A binder for this site on the carrier domain-containing protein from Thermobifida faced a problem of mixed chemistry: it had to cover an exposed strip of leucine and valine on a helix while accommodating the charged, mostly acidic residues around it. All structures and binding effects described here were predicted by computation, not measured.

Target sequence: MALMNQIETLSAEILPLVAEKCEVPDEVALDTAFDSLDLDSLALVELSVQLTKKFGVEVTDDELFTAGSVARVAELLATKGAHS

Starting minibinder, 94 residues: SLREKLKKYLADFPGLDKSLQKRFLLRLAEKFTTKEEREIFIEALHELKKDIKEGKEDDWSEEEKEEMVETIDEALEEIKEMYAKEEEEEEENN

This is the structural model for those sequences.
Amino acid sequence: MALMNQIETLSAEILPLVAEKCEVPDEVALDTAFDSLDLDSLALVELSVQLTKKFGVEVTDDELFTAGSVARVAELLATKGAHS
Amino acid sequence: SLREKLKKYLADFPGLDKSLQKRFLLRLAEKFTTKEEREIFIEALHELKKDIKEGKEDDWSEEEKEEMVETIDEALEEIKEMYAKEEEEEEENN
Repeated sequence: MALMNQIETLSAEILPLVAEKCEVPDEVALDTAFDSLDLDSLALVELSVQLTKKFGVEVTDDELFTAGSVARVAELLATKGAHS
Repeated sequence: SLREKLKKYLADFPGLDKSLQKRFLLRLAEKFTTKEEREIFIEALHELKKDIKEGKEDDWSEEEKEEMVETIDEALEEIKEMYAKEEEEEEENN
């Protein structure tokens, strides 16, 4: 599987999980900064559990904060060996 | 309530490695920074553990319930130690 397709697939699976934590889910795009969405540290902890469960690799809230967007989280997951 | 939010959070824990479950509880504990929030969180963990032992309201198997109670117990020991250390440091930095 090419890396670009993997990133696109992962991003499509991550996006709805991020959007469900936002007041305005329609504003969430692949490159939307999490801090512009008012995702607080508790929301990132929640997301980290969901992503860890879904993808079978450990993702922490600190890693999500550093990544900062859906596309960056997809890149992070790909480097950890995540698959759907 | 916090107890209901915890139950929702923990619903994703079965199937995760046990050490990972404990780490996620510790990460959640790090988000409570006031003494009041920390006391409420600790009490909520105790109450949830009691609910798991006594109730059938969860969709978890008996094995998953036993694992969750053990995880909560182990996390509580480390959480209380973490909070005590942080509160001591806060007093020294006054």

In the starting model, the binder's first helix and the following loop lay against target L42, E46, V49 and K53. Its second helix covered target V45, V49 and T52 and formed salt bridges with E58, D61 and D62. Each trial mutated the best design so far, the incumbent, and was compared with it.

Trial 1, Y9->H/L16->Q/R27->W, ranked far worse than the starting design. Y9 in the first helix had rested on target L42 and E46, loop residue L16 on target K53, and R27 in the second helix had paired with target D61 and D62. The variant could not be placed reliably. Tryptophan cannot make those salt bridges, but any of the three mutations could have contributed.

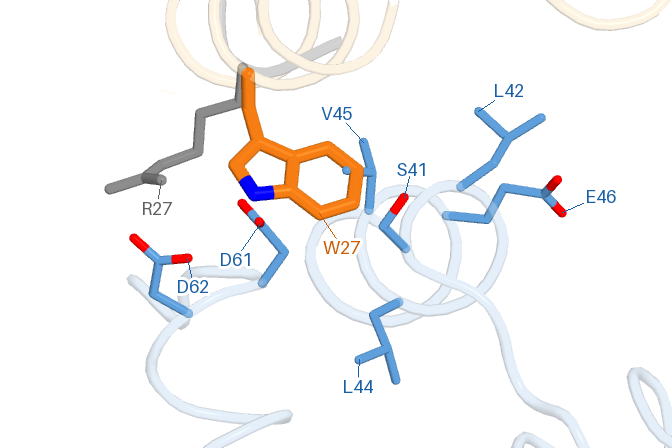
R27->W near target V45, D61 and D62, with the old side chain gray, the new one orange and target residues blue. Dashes in these pictures mark polar contacts in a single prediction; the text follows the consensus of the predictions, so the two can differ.

Trial 2 introduced L20->Y/F24->I/R27->M, and predicted affinity was much lower. Along the second helix, L20 had touched target T52 and E58, while F24 had covered target S48, V49 and T52. No dependable complex emerged. Reshaping these contacts while removing the charge of R27 may have disturbed both packing and ion pairing.

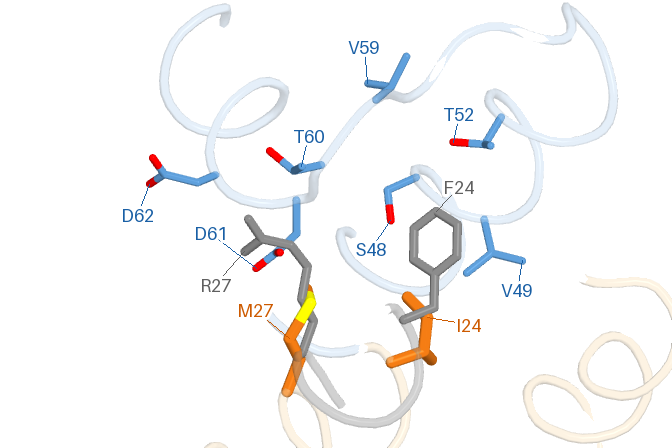
F24->I/R27->M beside target V49, T52, D61 and D62.

In trial 3, P14->Q/R23->Q/K31->H was predicted to be very harmful. Position 14 in the first helix kept its backbone hydrogen bond to target K53. In the second helix, Q23 only grazed target E58, with which arginine had formed a salt bridge, and H31 traded the lysine's salt bridge to target D61 for hydrogen bonds to S41 and D61. Neutral polar groups were probably poor substitutes for charges here.

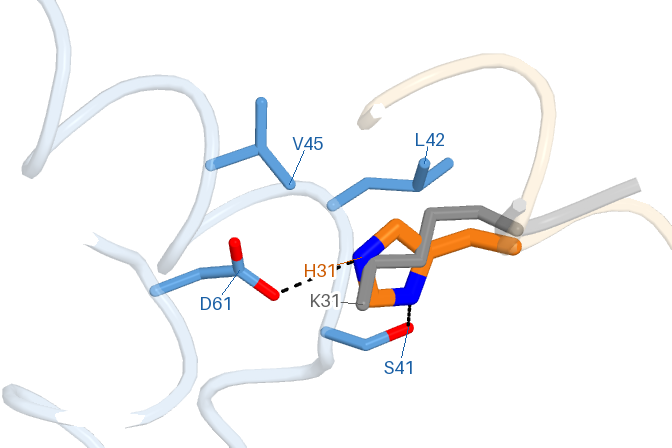
K31->H among target S41, L42, V45 and D61.

Trial 4, Y9->R/E77->A, ranked better and became the incumbent. R9 preserved the tyrosine's packing against target L42 and E46, reached A43 and added a salt bridge to E46. Elsewhere, binder R23 gained a hydrogen bond to the backbone of target V59, while binder F13 left target V49. Position 77, in the fourth helix, had no lasting target contact either way. Arginine's aliphatic stem and charged tip offered the likelier explanation, although the two mutations were not separated.

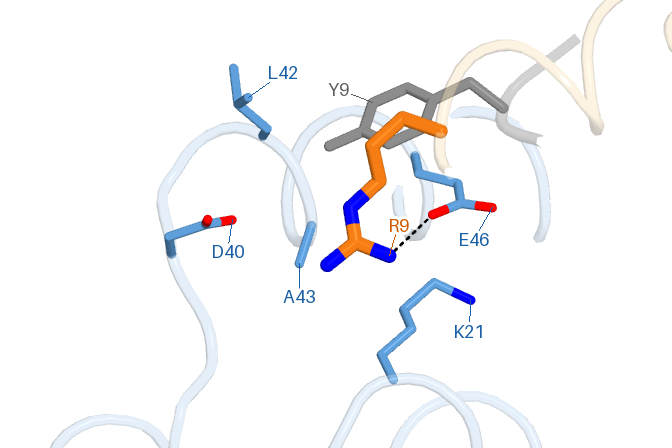
Y9->R beside target L42, A43 and E46.

Trial 5 made the single mutation L16->Y, which raised predicted affinity and was carried forward. Both side chains reached from the loop to target V49. Binder R23 gained a hydrogen bond to target T52, and binder D12 stopped packing against the similarly charged target E46. The larger ring may have helped by adjusting how the neighbouring helices sat.

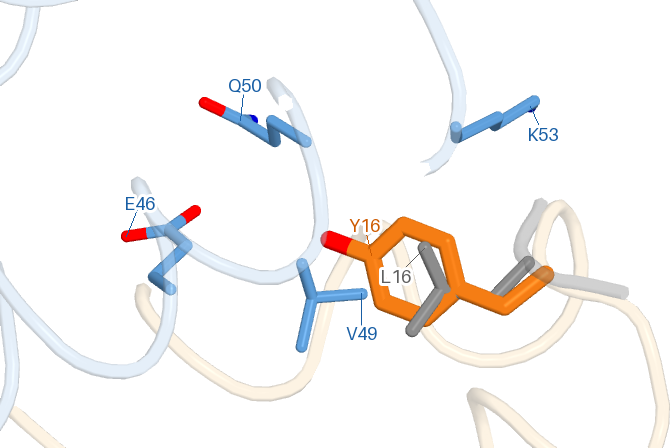
L16->Y near target E46, V49, Q50 and K53.

With L20->A/L28->S/K31->G, trial 6 ranked far below the incumbent. These second-helix residues had spanned the nonpolar strip: L20 on target V49, T52 and K53, L28 on target L42 and V45, and K31 on target S41, L42 and V45, with its charge at D61. Shortening all three left no credible docked arrangement, presumably because so much contact surface disappeared along with a salt bridge.

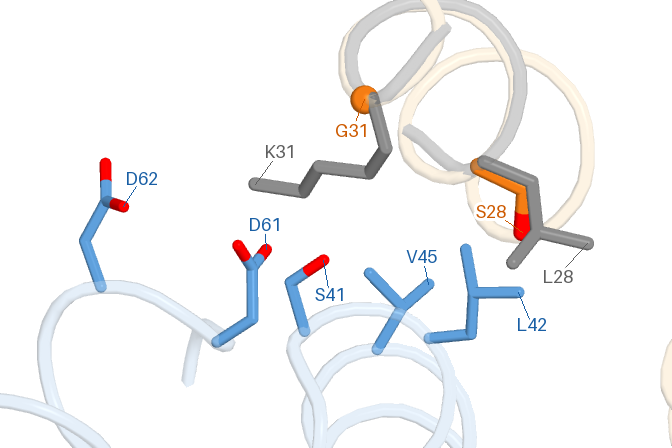
L28->S/K31->G beside target S41, L42, V45 and D61.

Trial 7, L28->M/I72->V, was predicted to be harmful. M28 lay against target L42 and V45 just as leucine had, and position 72 in the fourth helix made no persistent target contact before or after. The contacts did not explain the decline.

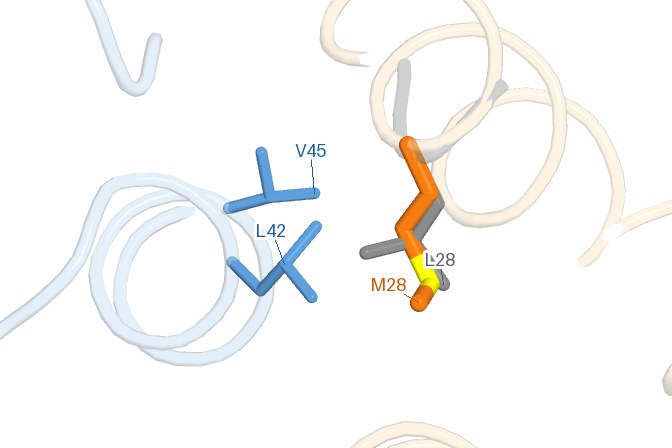
L28->M against target L42 and V45.

Trial 8, L76->M, was predicted to be harmless, ranking about level with the incumbent, which was retained. Neither side chain at this fourth-helix position steadily engaged the target, consistent with a conservative exchange outside the interface.

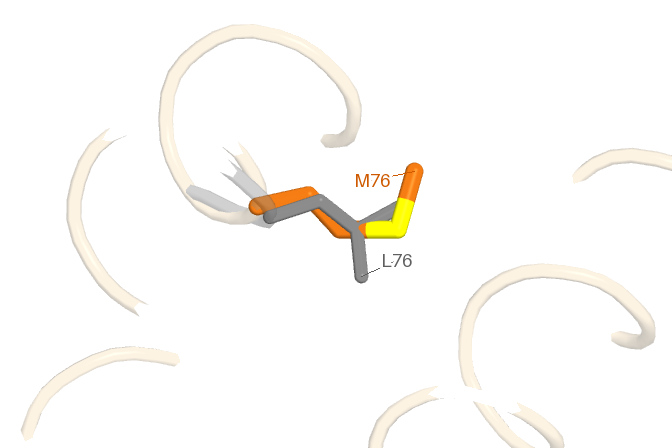
L76->M, with no target residue close enough to be drawn.

Trial 9 combined L2->I/K5->Y/F24->H, and predicted affinity fell sharply. In the first helix, L2 had only brushed target L42, but K5 had formed a salt bridge with target D40. F24 had covered target V45, E46 and V49. The variant's placement was uncertain, so the lost charge and the more polar ring facing two valines remained only plausible causes.

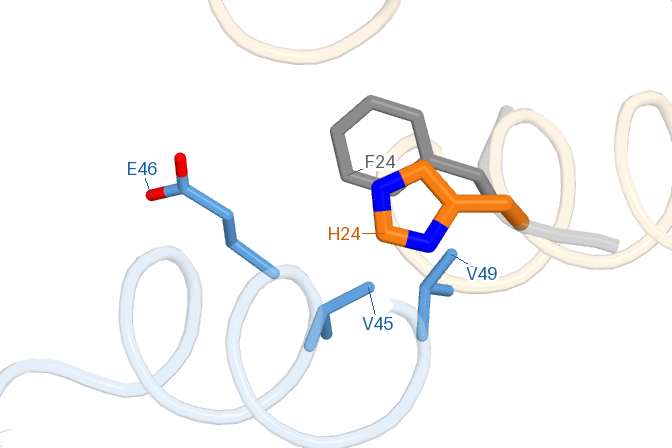
F24->H near target V45, E46 and V49.

In trial 10, Y16->H ranked far worse. Tyrosine had leaned on target V49, whereas histidine found no stable partner, and the binder shifted. Binder G15 lost its backbone hydrogen bond to target K53, and binder R23 lost its bonds to target T52 and V59. New contacts from binder D12 and F13 apparently did not compensate. Histidine may have been too polar for a spot where both leucine and tyrosine had packed.

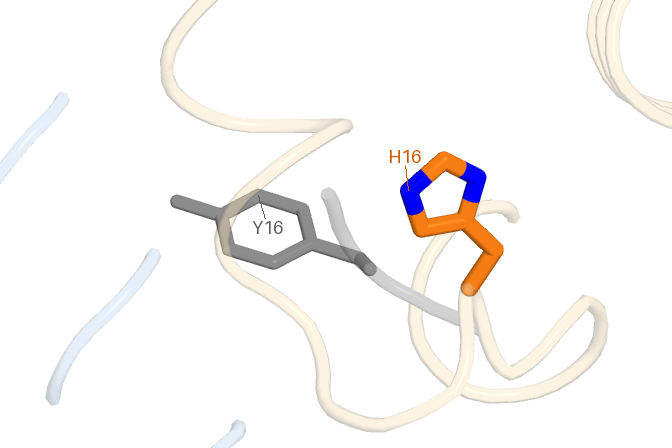
Y16->H, with no target residue near enough to appear.

Trial 11, R27->K/F32->E, gave much lower predicted affinity. R27 had lain over target V45 and paired with D61 and D62; in the shifted complex, K27 met target V49 and E58 instead. In the loop after the second helix, position 32 lost its contact with target L42. Lysine may have failed to span two carboxylates as arginine can, or glutamate may have been unwelcome beside a leucine on an acidic surface.

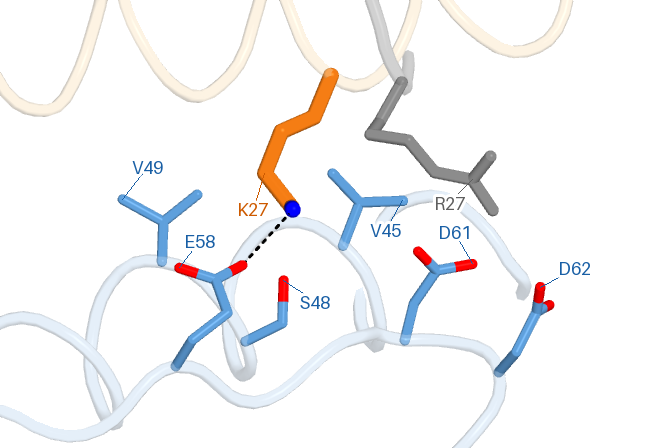
R27->K among target V45, V49, E58, D61 and D62.

For trial 12, K8->H/R27->Y/L28->F was predicted to be strongly harmful. K8, in the first helix, had made only glancing contact with target E46. The larger changes were probably the removal of the charge facing target D61 and D62 and the added bulk over target L42 and V45, though no trustworthy model of the complex was available to check this.

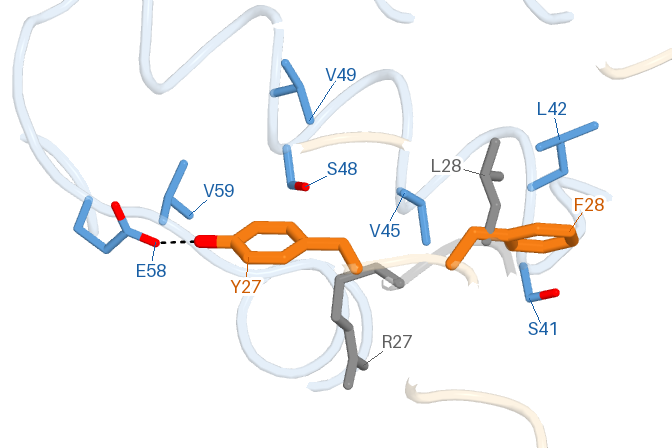
R27->Y/L28->F near target L42, V45, V49 and E58.

Trial 13 reversed one charge with R23->E and ranked far worse. Arginine had made a salt bridge to target E58 and hydrogen bonds to target T52 and the V59 backbone. Glutamate kept none of them and was probably repelled by E58. Binder R27 also abandoned target V45, D61 and D62 for S48 and E58, so a single mutation disrupted both arginine sites.

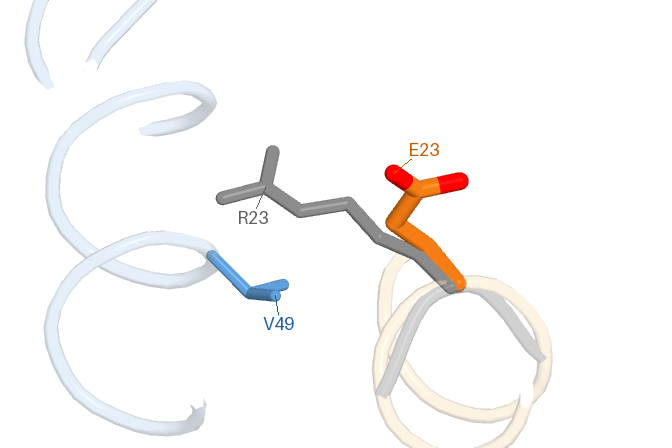
R23->E, shown with target V49.

Trial 14, K8->H/D12->N/R27->H, lowered predicted affinity greatly. D12, in the first helix, had hydrogen-bonded to target Q50 while sitting near the like charge of target E46. Asparagine might have eased that repulsion, but the variant had no well-defined position on the target. As in every earlier replacement of R27, accompanying mutations prevented assigning the loss to that residue alone.

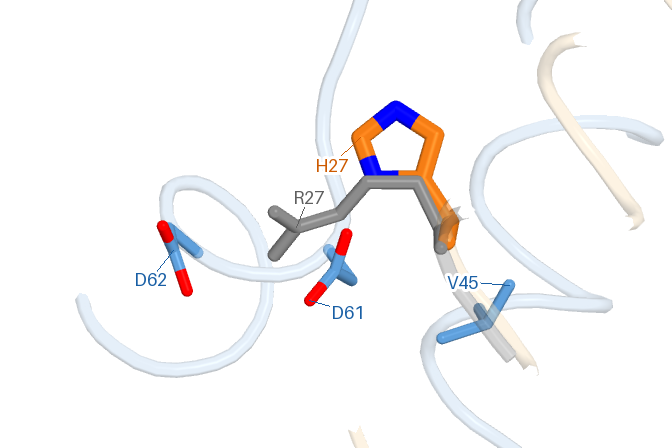
R27->H beside target V45, D61 and D62.

Trial 15, E4->K/K7->R/F24->L, was predicted to be helpful and became the incumbent. L24 kept the contact with target V49 but gave up phenylalanine's contacts with V45 and E46. Positions 4 and 7 in the first helix had no sustained target contact in either design, so the contacts did not account for the gain. Leucine may have fitted more easily, or the added positive charge at position 4 may have complemented the acidic target from a distance.

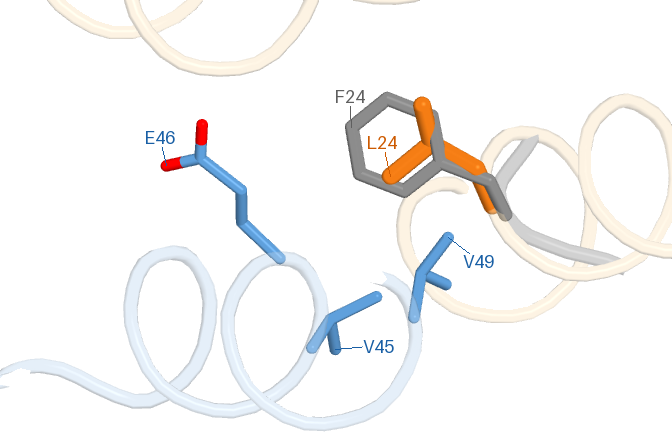
F24->L beside target V45, E46 and V49.

Trial 16, D12->N/L24->P/K31->A, ranked much worse. D12 had sat near target E46, L24 had touched target V49, and K31 had supplied both packing and a salt bridge to target D61. No reliable bound structure resulted. Proline probably disrupted the second helix and alanine could not replace the lysine's reach or charge, but their separate costs were unknown.

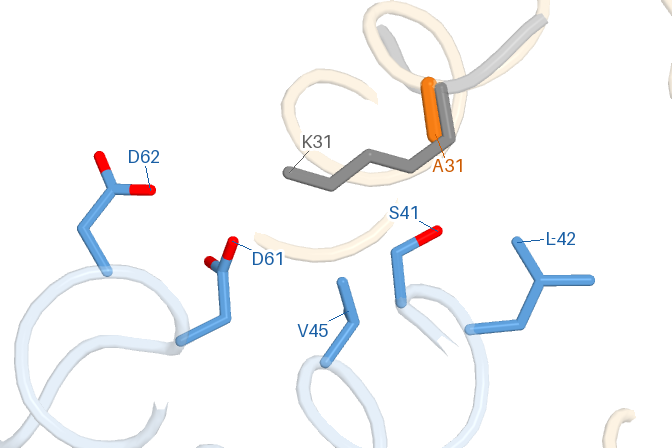
K31->A near target S41, L42, V45 and D61.

The best design overall came from trial 15. It carried E4->K/K7->R/Y9->R/L16->Y/F24->L/E77->A, ranked far better than the start and had a confidently modelled interface.

Final sequence: SLRKKLRKRLADFPGYDKSLQKRLLLRLAEKFTTKEEREIFIEALHELKKDIKEGKEDDWSEEEKEEMVETIDEALAEIKEMYAKEEEEEEENN

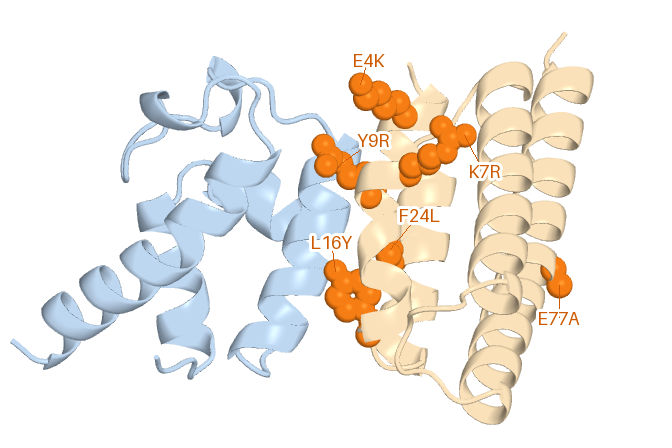
The whole final complex, with the target pale blue, the binder pale orange and side chains that differ from the start as orange spheres.

Overall, the predictions favored a nonpolar centre bordered by long, positively charged side chains. In the centre, binder Y16, L20 and L24 gathered around target V49, while binder L28 and F32 covered target L42. Single mutations placed tyrosine above leucine and far above histidine at position 16. At the border, binder K5 paired with target D40, R9 with target E46, R23 with target E58, R27 with target D61 and D62, and K31 with target D61. Of these, only R23 was tested alone; support for the others came from combined mutations. The predictions argued against an acid at position 23 and, less directly, against neutralizing the basic border, trimming the second helix's contact residues to very small ones, or putting polar groups or proline on its nonpolar face.